The target is a bacterial CheW-like domain-containing protein, possibly a single domain of it.

Target sequence: MDVAAQPQQSIHLIEIPTDRLPLLVPSATIAEVVNVGELSPLPLAPPWVLGVIGWRTKAVVVVSFEALLAGAITMPGPRSKIIVFYPLPGADDGGFFGVLSTRDPQPHVIDSNSDLVPNAAGAVESDYVAATVKLREKTLLIPDMGALKTVFYP

Starting binder sequence: GYRRFLRRFLRELARAGRDPDALRRLARRLIEEMRREIERRERSGSSSPEEIREAREVLREMERAEEKAKGAPPDPRELLFFAIKFYMIIL

Modelled complex:
Amino acid sequence: MDVAAQPQQSIHLIEIPTDRLPLLVPSATIAEVVNVGELSPLPLAPPWVLGVIGWRTKAVVVVSFEALLAGAITMPGPRSKIIVFYPLPGADDGGFFGVLSTRDPQPHVIDSNSDLVPNAAGAVESDYVAATVKLREKTLLIPDMGALKTVFYP
Amino acid sequence: GYRRFLRRFLRELARAGRDPDALRRLARRLIEEMRREIERRERSGSSSPEEIREAREVLREMERAEEKAKGAPPDPRELLFFAIKFYMIIL
């Protein structure tokens, strides 16, 4: 036992709300949280592509992850934000992309003593979901970022 | 790779419940898969040196926790934490 000041292991995560199950992602993958503003449609894109925003002189494609999973269209509301992610690792031509957050995202700092448990009963089976977990009675989805590369950077 | 392992691992972790032998097997497999994934990424150069250092620290902390337990069965919450933390580093 180390009673000195040795820090306990932790992970810094962001919860991204949706209309159904929220997402859980590393804080370090997020470049910026922005208001939804002007969202330019892409008429020929799949339904889970909500459109494009201008962000720091870039065109950033914005998606709804829950629409990707379920095919249902999710529209931004008055409290919605766009979570701008850094390009996914290993994507040579990858760019920044946005994910719809239906409300303000919430930070979490999790350690081994936290109430993070598997949620087998509520598991979501999808190529785009790496894990379904429960944190303090809330079920959350951890995206499979590797699978998302093929979707976002075809 | 680790992503396919994680999906199977989480299903098996949920099925294991509190079974001490199942939990011990899962802990050993997780350590071994973390080790293999770090080696793979070092060889391919697909992860930054900082990501490799962080991933190795997760592996070391899990190995220390196993040694400290002195044969007691692992806590399934702790196994989940290590598996997810590792995933969040190596994405």

The structures and effects on binding described here are plausible estimates from computer prediction, and none has been measured.

## Variant 1: M88E

M88E is predicted to impair binding severely. In the binder's fourth helix, M88 rests against target L13, P26 and I142, whereas with glutamate the binder finds no reliable placement. The likely cause is the cost of burying a charge among nonpolar side chains. The starting sequence remains the working design.

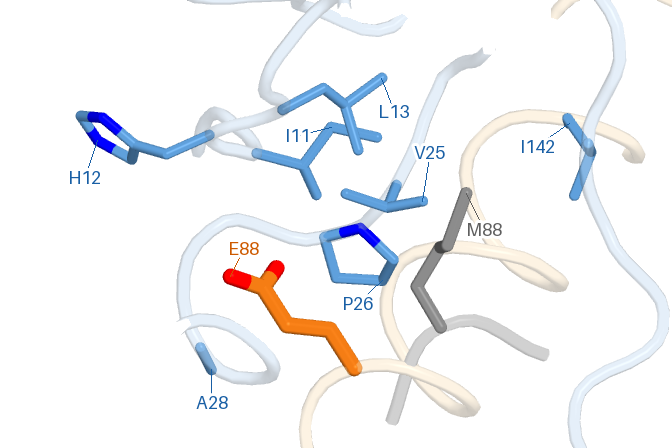
M88E near target L13, P26 and I142, with the old side chain gray, the new one orange and target residues blue. Here and below, any dashes link polar atoms that lie close in one sampled model; the text goes by what most predictions agree on, which may be fewer bonds.

## Variant 2: R7H

With R7H, in the first helix, the modelled interface deteriorates. Arginine forms a salt bridge with target D144 and lies against D127, hydrogen-bonding to its backbone. Histidine instead hydrogen-bonds to target E125, which also pairs with binder R11. These gains apparently cannot replace a long, positively charged side chain, so R7 stays.

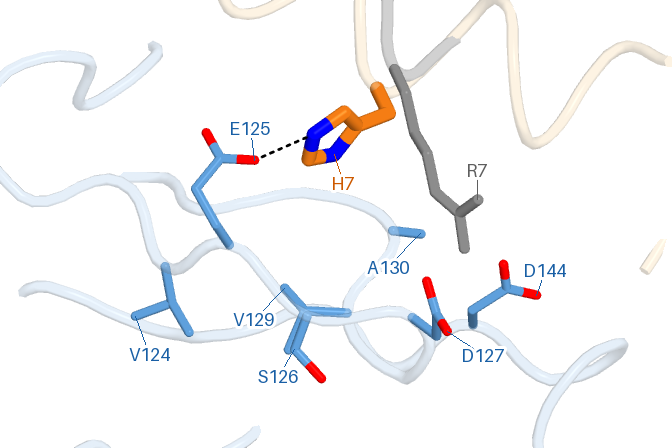
R7H with target E125, D127 and D144.

## Variant 3: F81Y

F81Y leaves predicted binding about the same. Either ring at this fourth-helix position lies against target I11, I110, D111 and S112, and tyrosine adds hydrogen bonds to the backbone of Q9 and S10. Binder R77 gains a salt bridge to target D115, while binder E61 loses touch with Q9. The new bonds may only repay the cost of stripping water from the hydroxyl. F81 is retained.

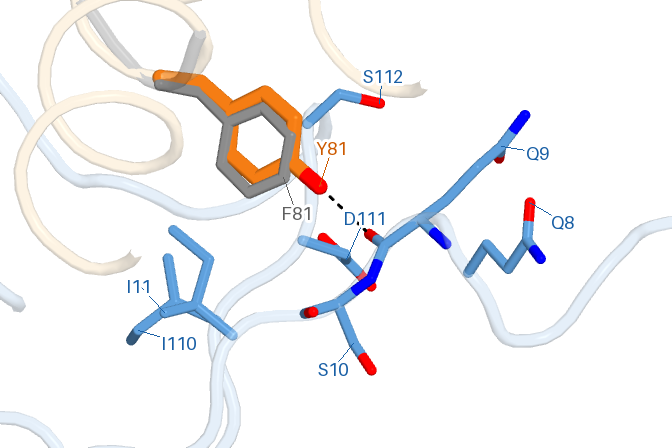
F81Y among target Q9, S10, I11, I110, D111 and S112.

## Variant 4: I84F

The modelled interface deteriorates sharply with I84F. Isoleucine, in the fourth helix, sits against target I142, and its replacement leaves no dependable binding arrangement. Both side chains are hydrophobic, which suggests a problem of shape: the rigid ring may be too large for the space. The change is dropped.

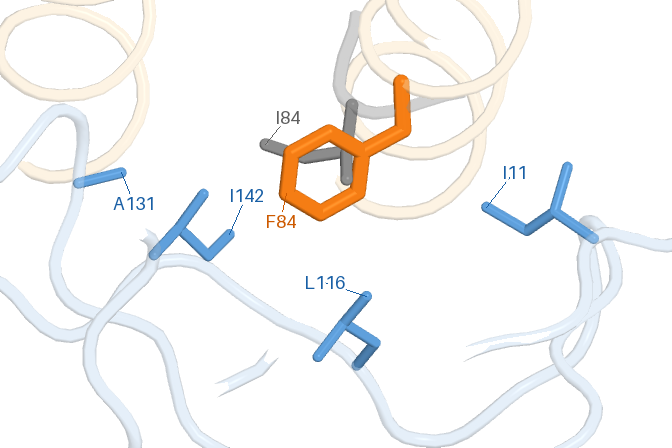
I84F near target I11, L116, A131 and I142.

## Variant 5: M88F

M88F is predicted to improve binding. Phenylalanine meets the same target residues as methionine, L13, P26 and I142, but its broad, less flexible side chain probably fills this nonpolar patch better. Binder L91 also shifts from target P26 to P89, and binder R77 forms a salt bridge with target D115. F88 enters the working design.

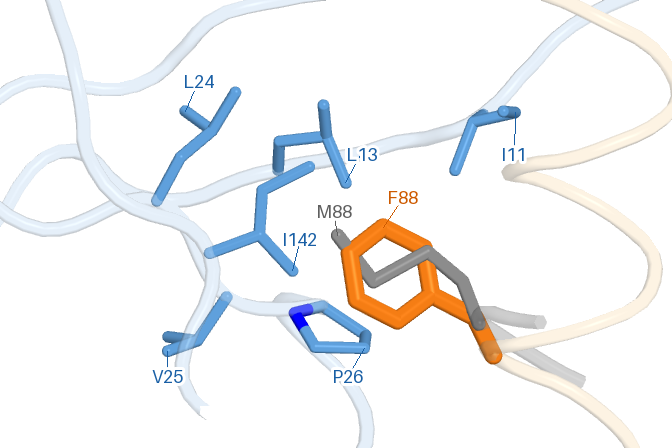
M88F against target L13, P26 and I142.

## Variant 6: F81Y

Alongside F88, F81Y leaves the modelled interface essentially level. Tyrosine preserves the packing against target I11, I110, D111 and S112, and trades side contacts with Q9 and S10 for a hydrogen bond to the Q9 backbone. Binder L91 loses its contact with target P89. With no net benefit, F81 stays.

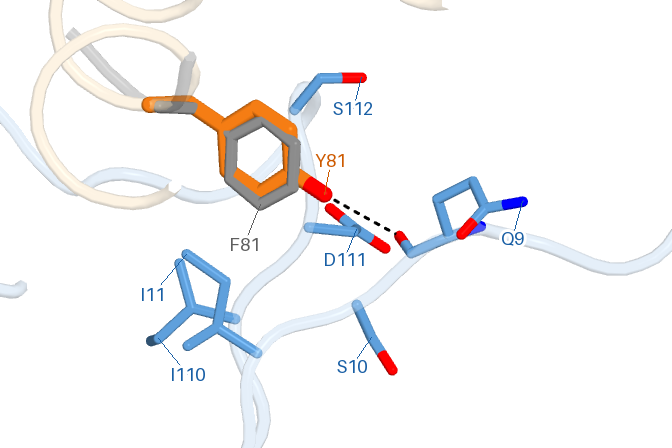
F81Y beside target Q9, I11, I110, D111 and S112.

## Variant 7: E78P

The modelled interface improves with E78P. Both residues only graze target S112, and the salt bridge between binder R77 and target D115 disappears, so the contacts do not explain the gain. Position 78 lies near the start of the fourth helix, where proline can be accommodated and might steady the backbone. The working design now carries E78P+M88F.

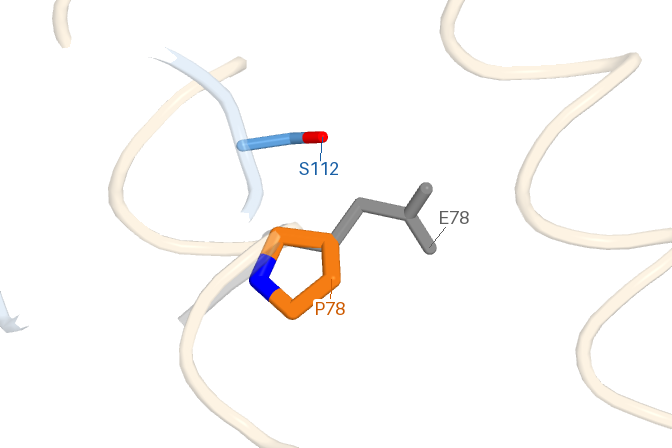
E78P next to target S112.

## Variant 8: F81Y

With P78 also in place, F81Y makes no appreciable difference to predicted binding. Tyrosine again hydrogen-bonds to the backbone of target Q9 and keeps the contacts with I11, I110, D111 and S112, though not S10. The packing common to both rings seems to matter more than the hydroxyl, and phenylalanine is kept.

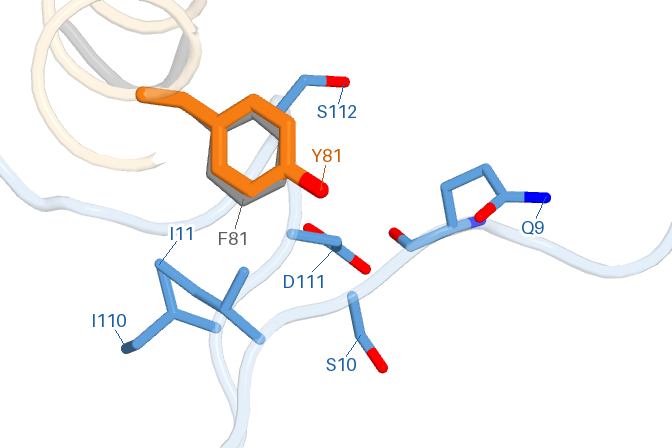
F81Y with target Q9, S10, I11, I110, D111 and S112.

## Variant 9: L6F

Predicted binding holds steady with L6F. This first-helix leucine just brushes target A130, while phenylalanine reaches far enough to rest on A130 and A131. Covering these small side chains apparently adds little, and the change is not adopted.

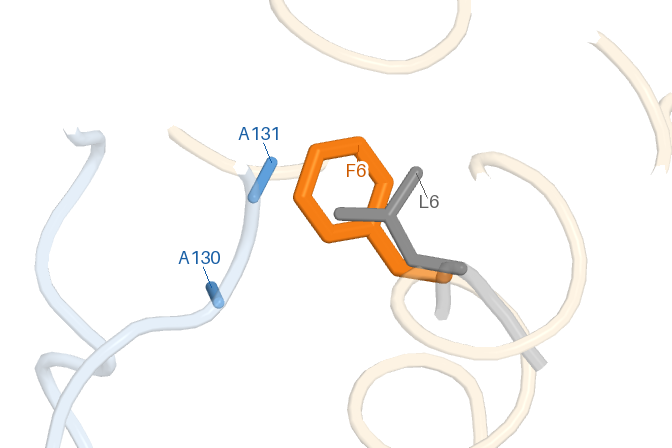
L6F beside target A130 and A131.

## Variant 10: A72R

A72R has no clear effect on the modelled interface. The position is in a binder loop, and neither residue makes lasting contact with the target, so the new charge has no partner there. Binder R3 picks up a contact with target G146, to no evident advantage. A72 remains.

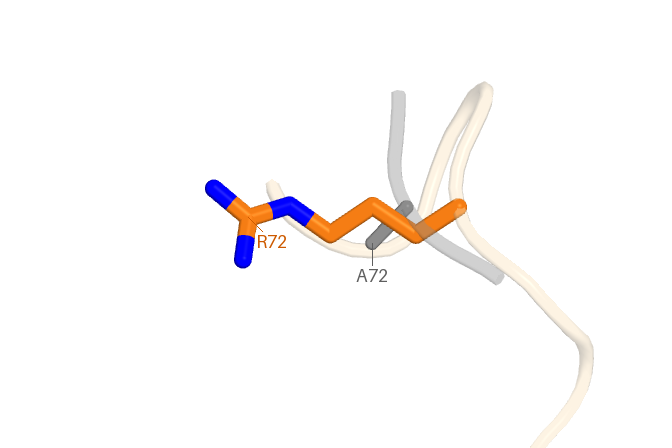
A72R, with no target residue close enough to be drawn.

## Variant 11: F88L

F88L is predicted to impair binding greatly. In the working design, the ring spans target I11, L13, P26 and I142, but leucine holds on to P26 alone. Being hydrophobic seems insufficient here: leucine probably lacks the reach that methionine and phenylalanine have across the patch. F88 is kept.

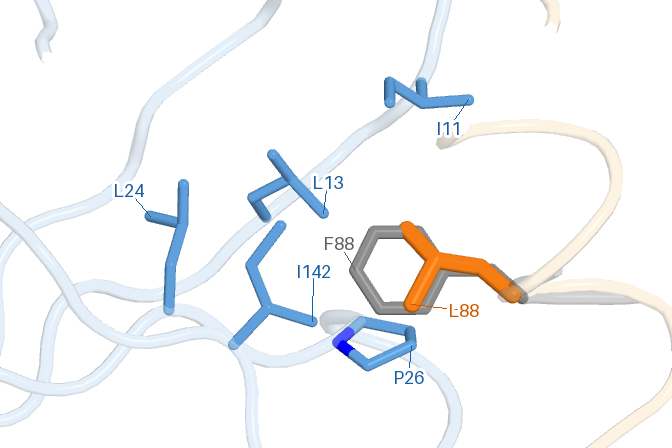
F88L with target I11, L13, P26 and I142.

## Variant 12: L10V

L10V, in the first helix, is predicted to improve binding. Leucine presses against target A131, whereas valine only skims P118, A131 and T132. Binder R3 gains contact with target G146, and binder R77 exchanges a hydrogen bond to the target N113 backbone for packing against V117. The smaller side chain may let the binder settle more comfortably, although the contacts do not establish this. The working design becomes L10V+E78P+M88F.

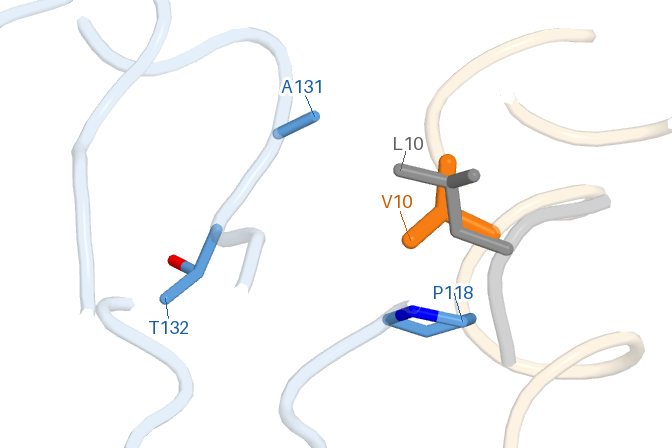
L10V near target P118, A131 and T132.

## Variant 13: L6V

The modelled interface is much the same with L6V. Shortening the side chain removes its faint contact with target A130. Since phenylalanine was also neutral, this position appears to contribute little to binding. L6 is left in place.

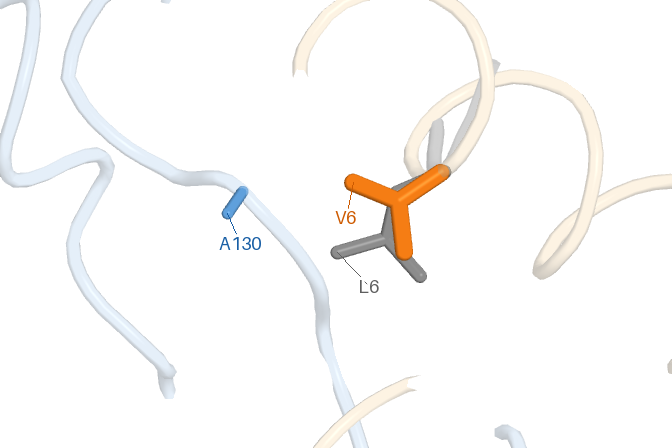
L6V near target A130.

## Variant 14: F88L

When F88L is made alongside V10, the modelled interface deteriorates. Phenylalanine touches target L13, V25, P26 and I142, and leucine once more keeps only P26. Binder R7 also loses its packing against target A130. The penalty is smaller than before but again points to an underfilled patch, so F88 stays.

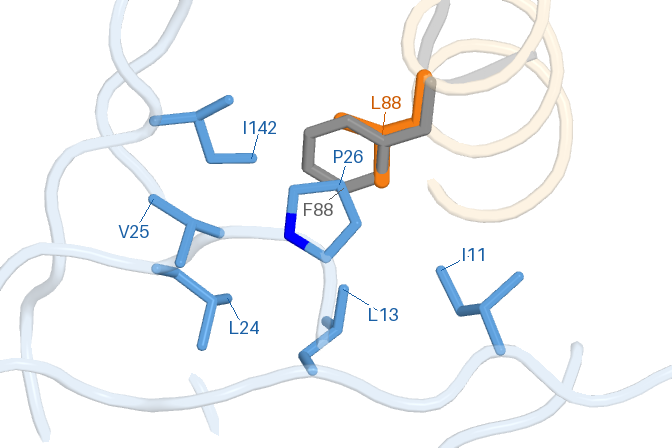
F88L with target L13, V25, P26 and I142.

## Variant 15: L13V

L13V, in the binder's first helix, leaves predicted binding roughly unchanged. Both side chains rest on target P118, so valine appears large enough for this contact. Binder R77 moves off target V117 and regains its hydrogen bond to the N113 backbone. The working design keeps leucine.

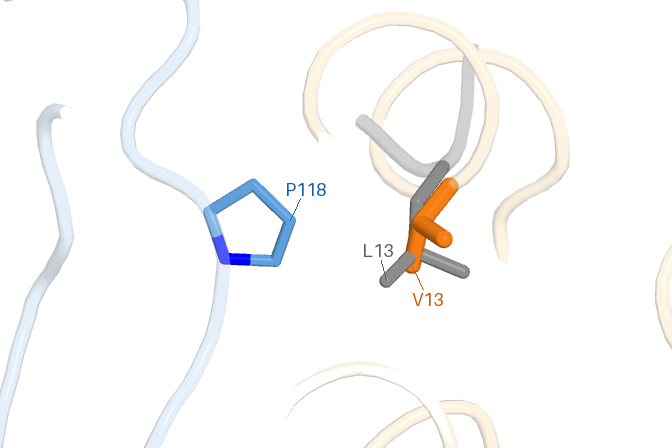
Binder L13V against target P118.

## Variant 16: E57R

E57R is about neutral for the modelled interface. Glutamate, in the third helix, has only a glancing contact with target Q9, and arginine has no persistent partner on the target. The position is probably too peripheral for charge reversal to matter, and the change is not taken forward.

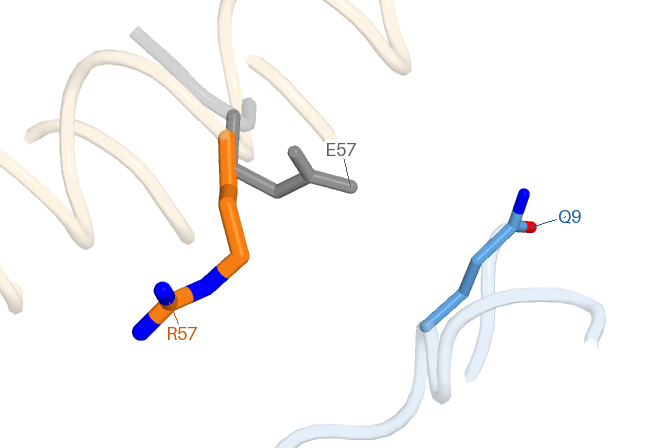
E57R near target Q9.

## The resulting design

The best design carries L10V+E78P+M88F. Its predicted binding is far better than that of the starting sequence, and its interface is modelled with confidence.

Final binder sequence: GYRRFLRRFVRELARAGRDPDALRRLARRLIEEMRREIERRERSGSSSPEEIREAREVLREMERAEEKAKGAPPDPRPLLFFAIKFYFIIL

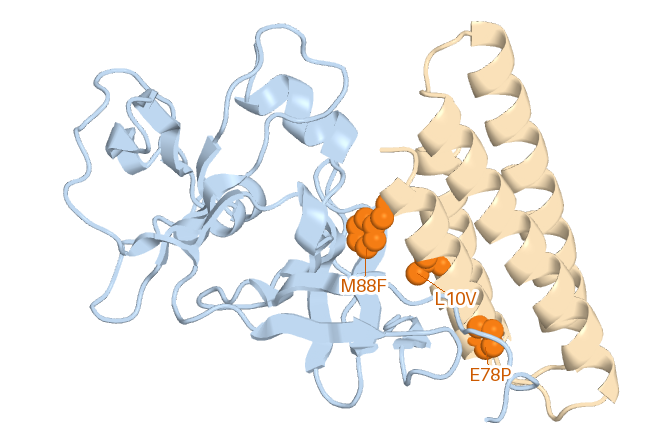
The whole final complex, with the target pale blue, the binder pale orange and the side chains that differ from the start as orange spheres.

## What the target wants

The predictions favor a closely fitted hydrophobic face on the binder's fourth helix. Position 88 does best with phenylalanine across target L13, V25, P26 and I142, while leucine and glutamate should be avoided. Position 84 suits isoleucine against target I142 and does not tolerate phenylalanine. Either phenylalanine or tyrosine serves at 81, against target I11 and I110 to S112, and proline is preferred to glutamate at 78.

Other contacts from this helix persist in the models but are untested. Binder L80 covers target L116 to P118, binder K85 hydrogen-bonds to the backbone of target S10, and binder Y87 does so to target P143 and M145.

On the first helix, the predictions favor arginine over histidine at 7, where it pairs with target D144 and binds the backbone of S126, D127 and V129. Binder R3, also untested, shares that aspartate. Valine is favored over leucine at 10, while the changes tried at binder positions 6, 13, 57 and 72 make little difference. Overall, side-chain fit appears to count for more than extra hydrogen bonds or contacts at the rim.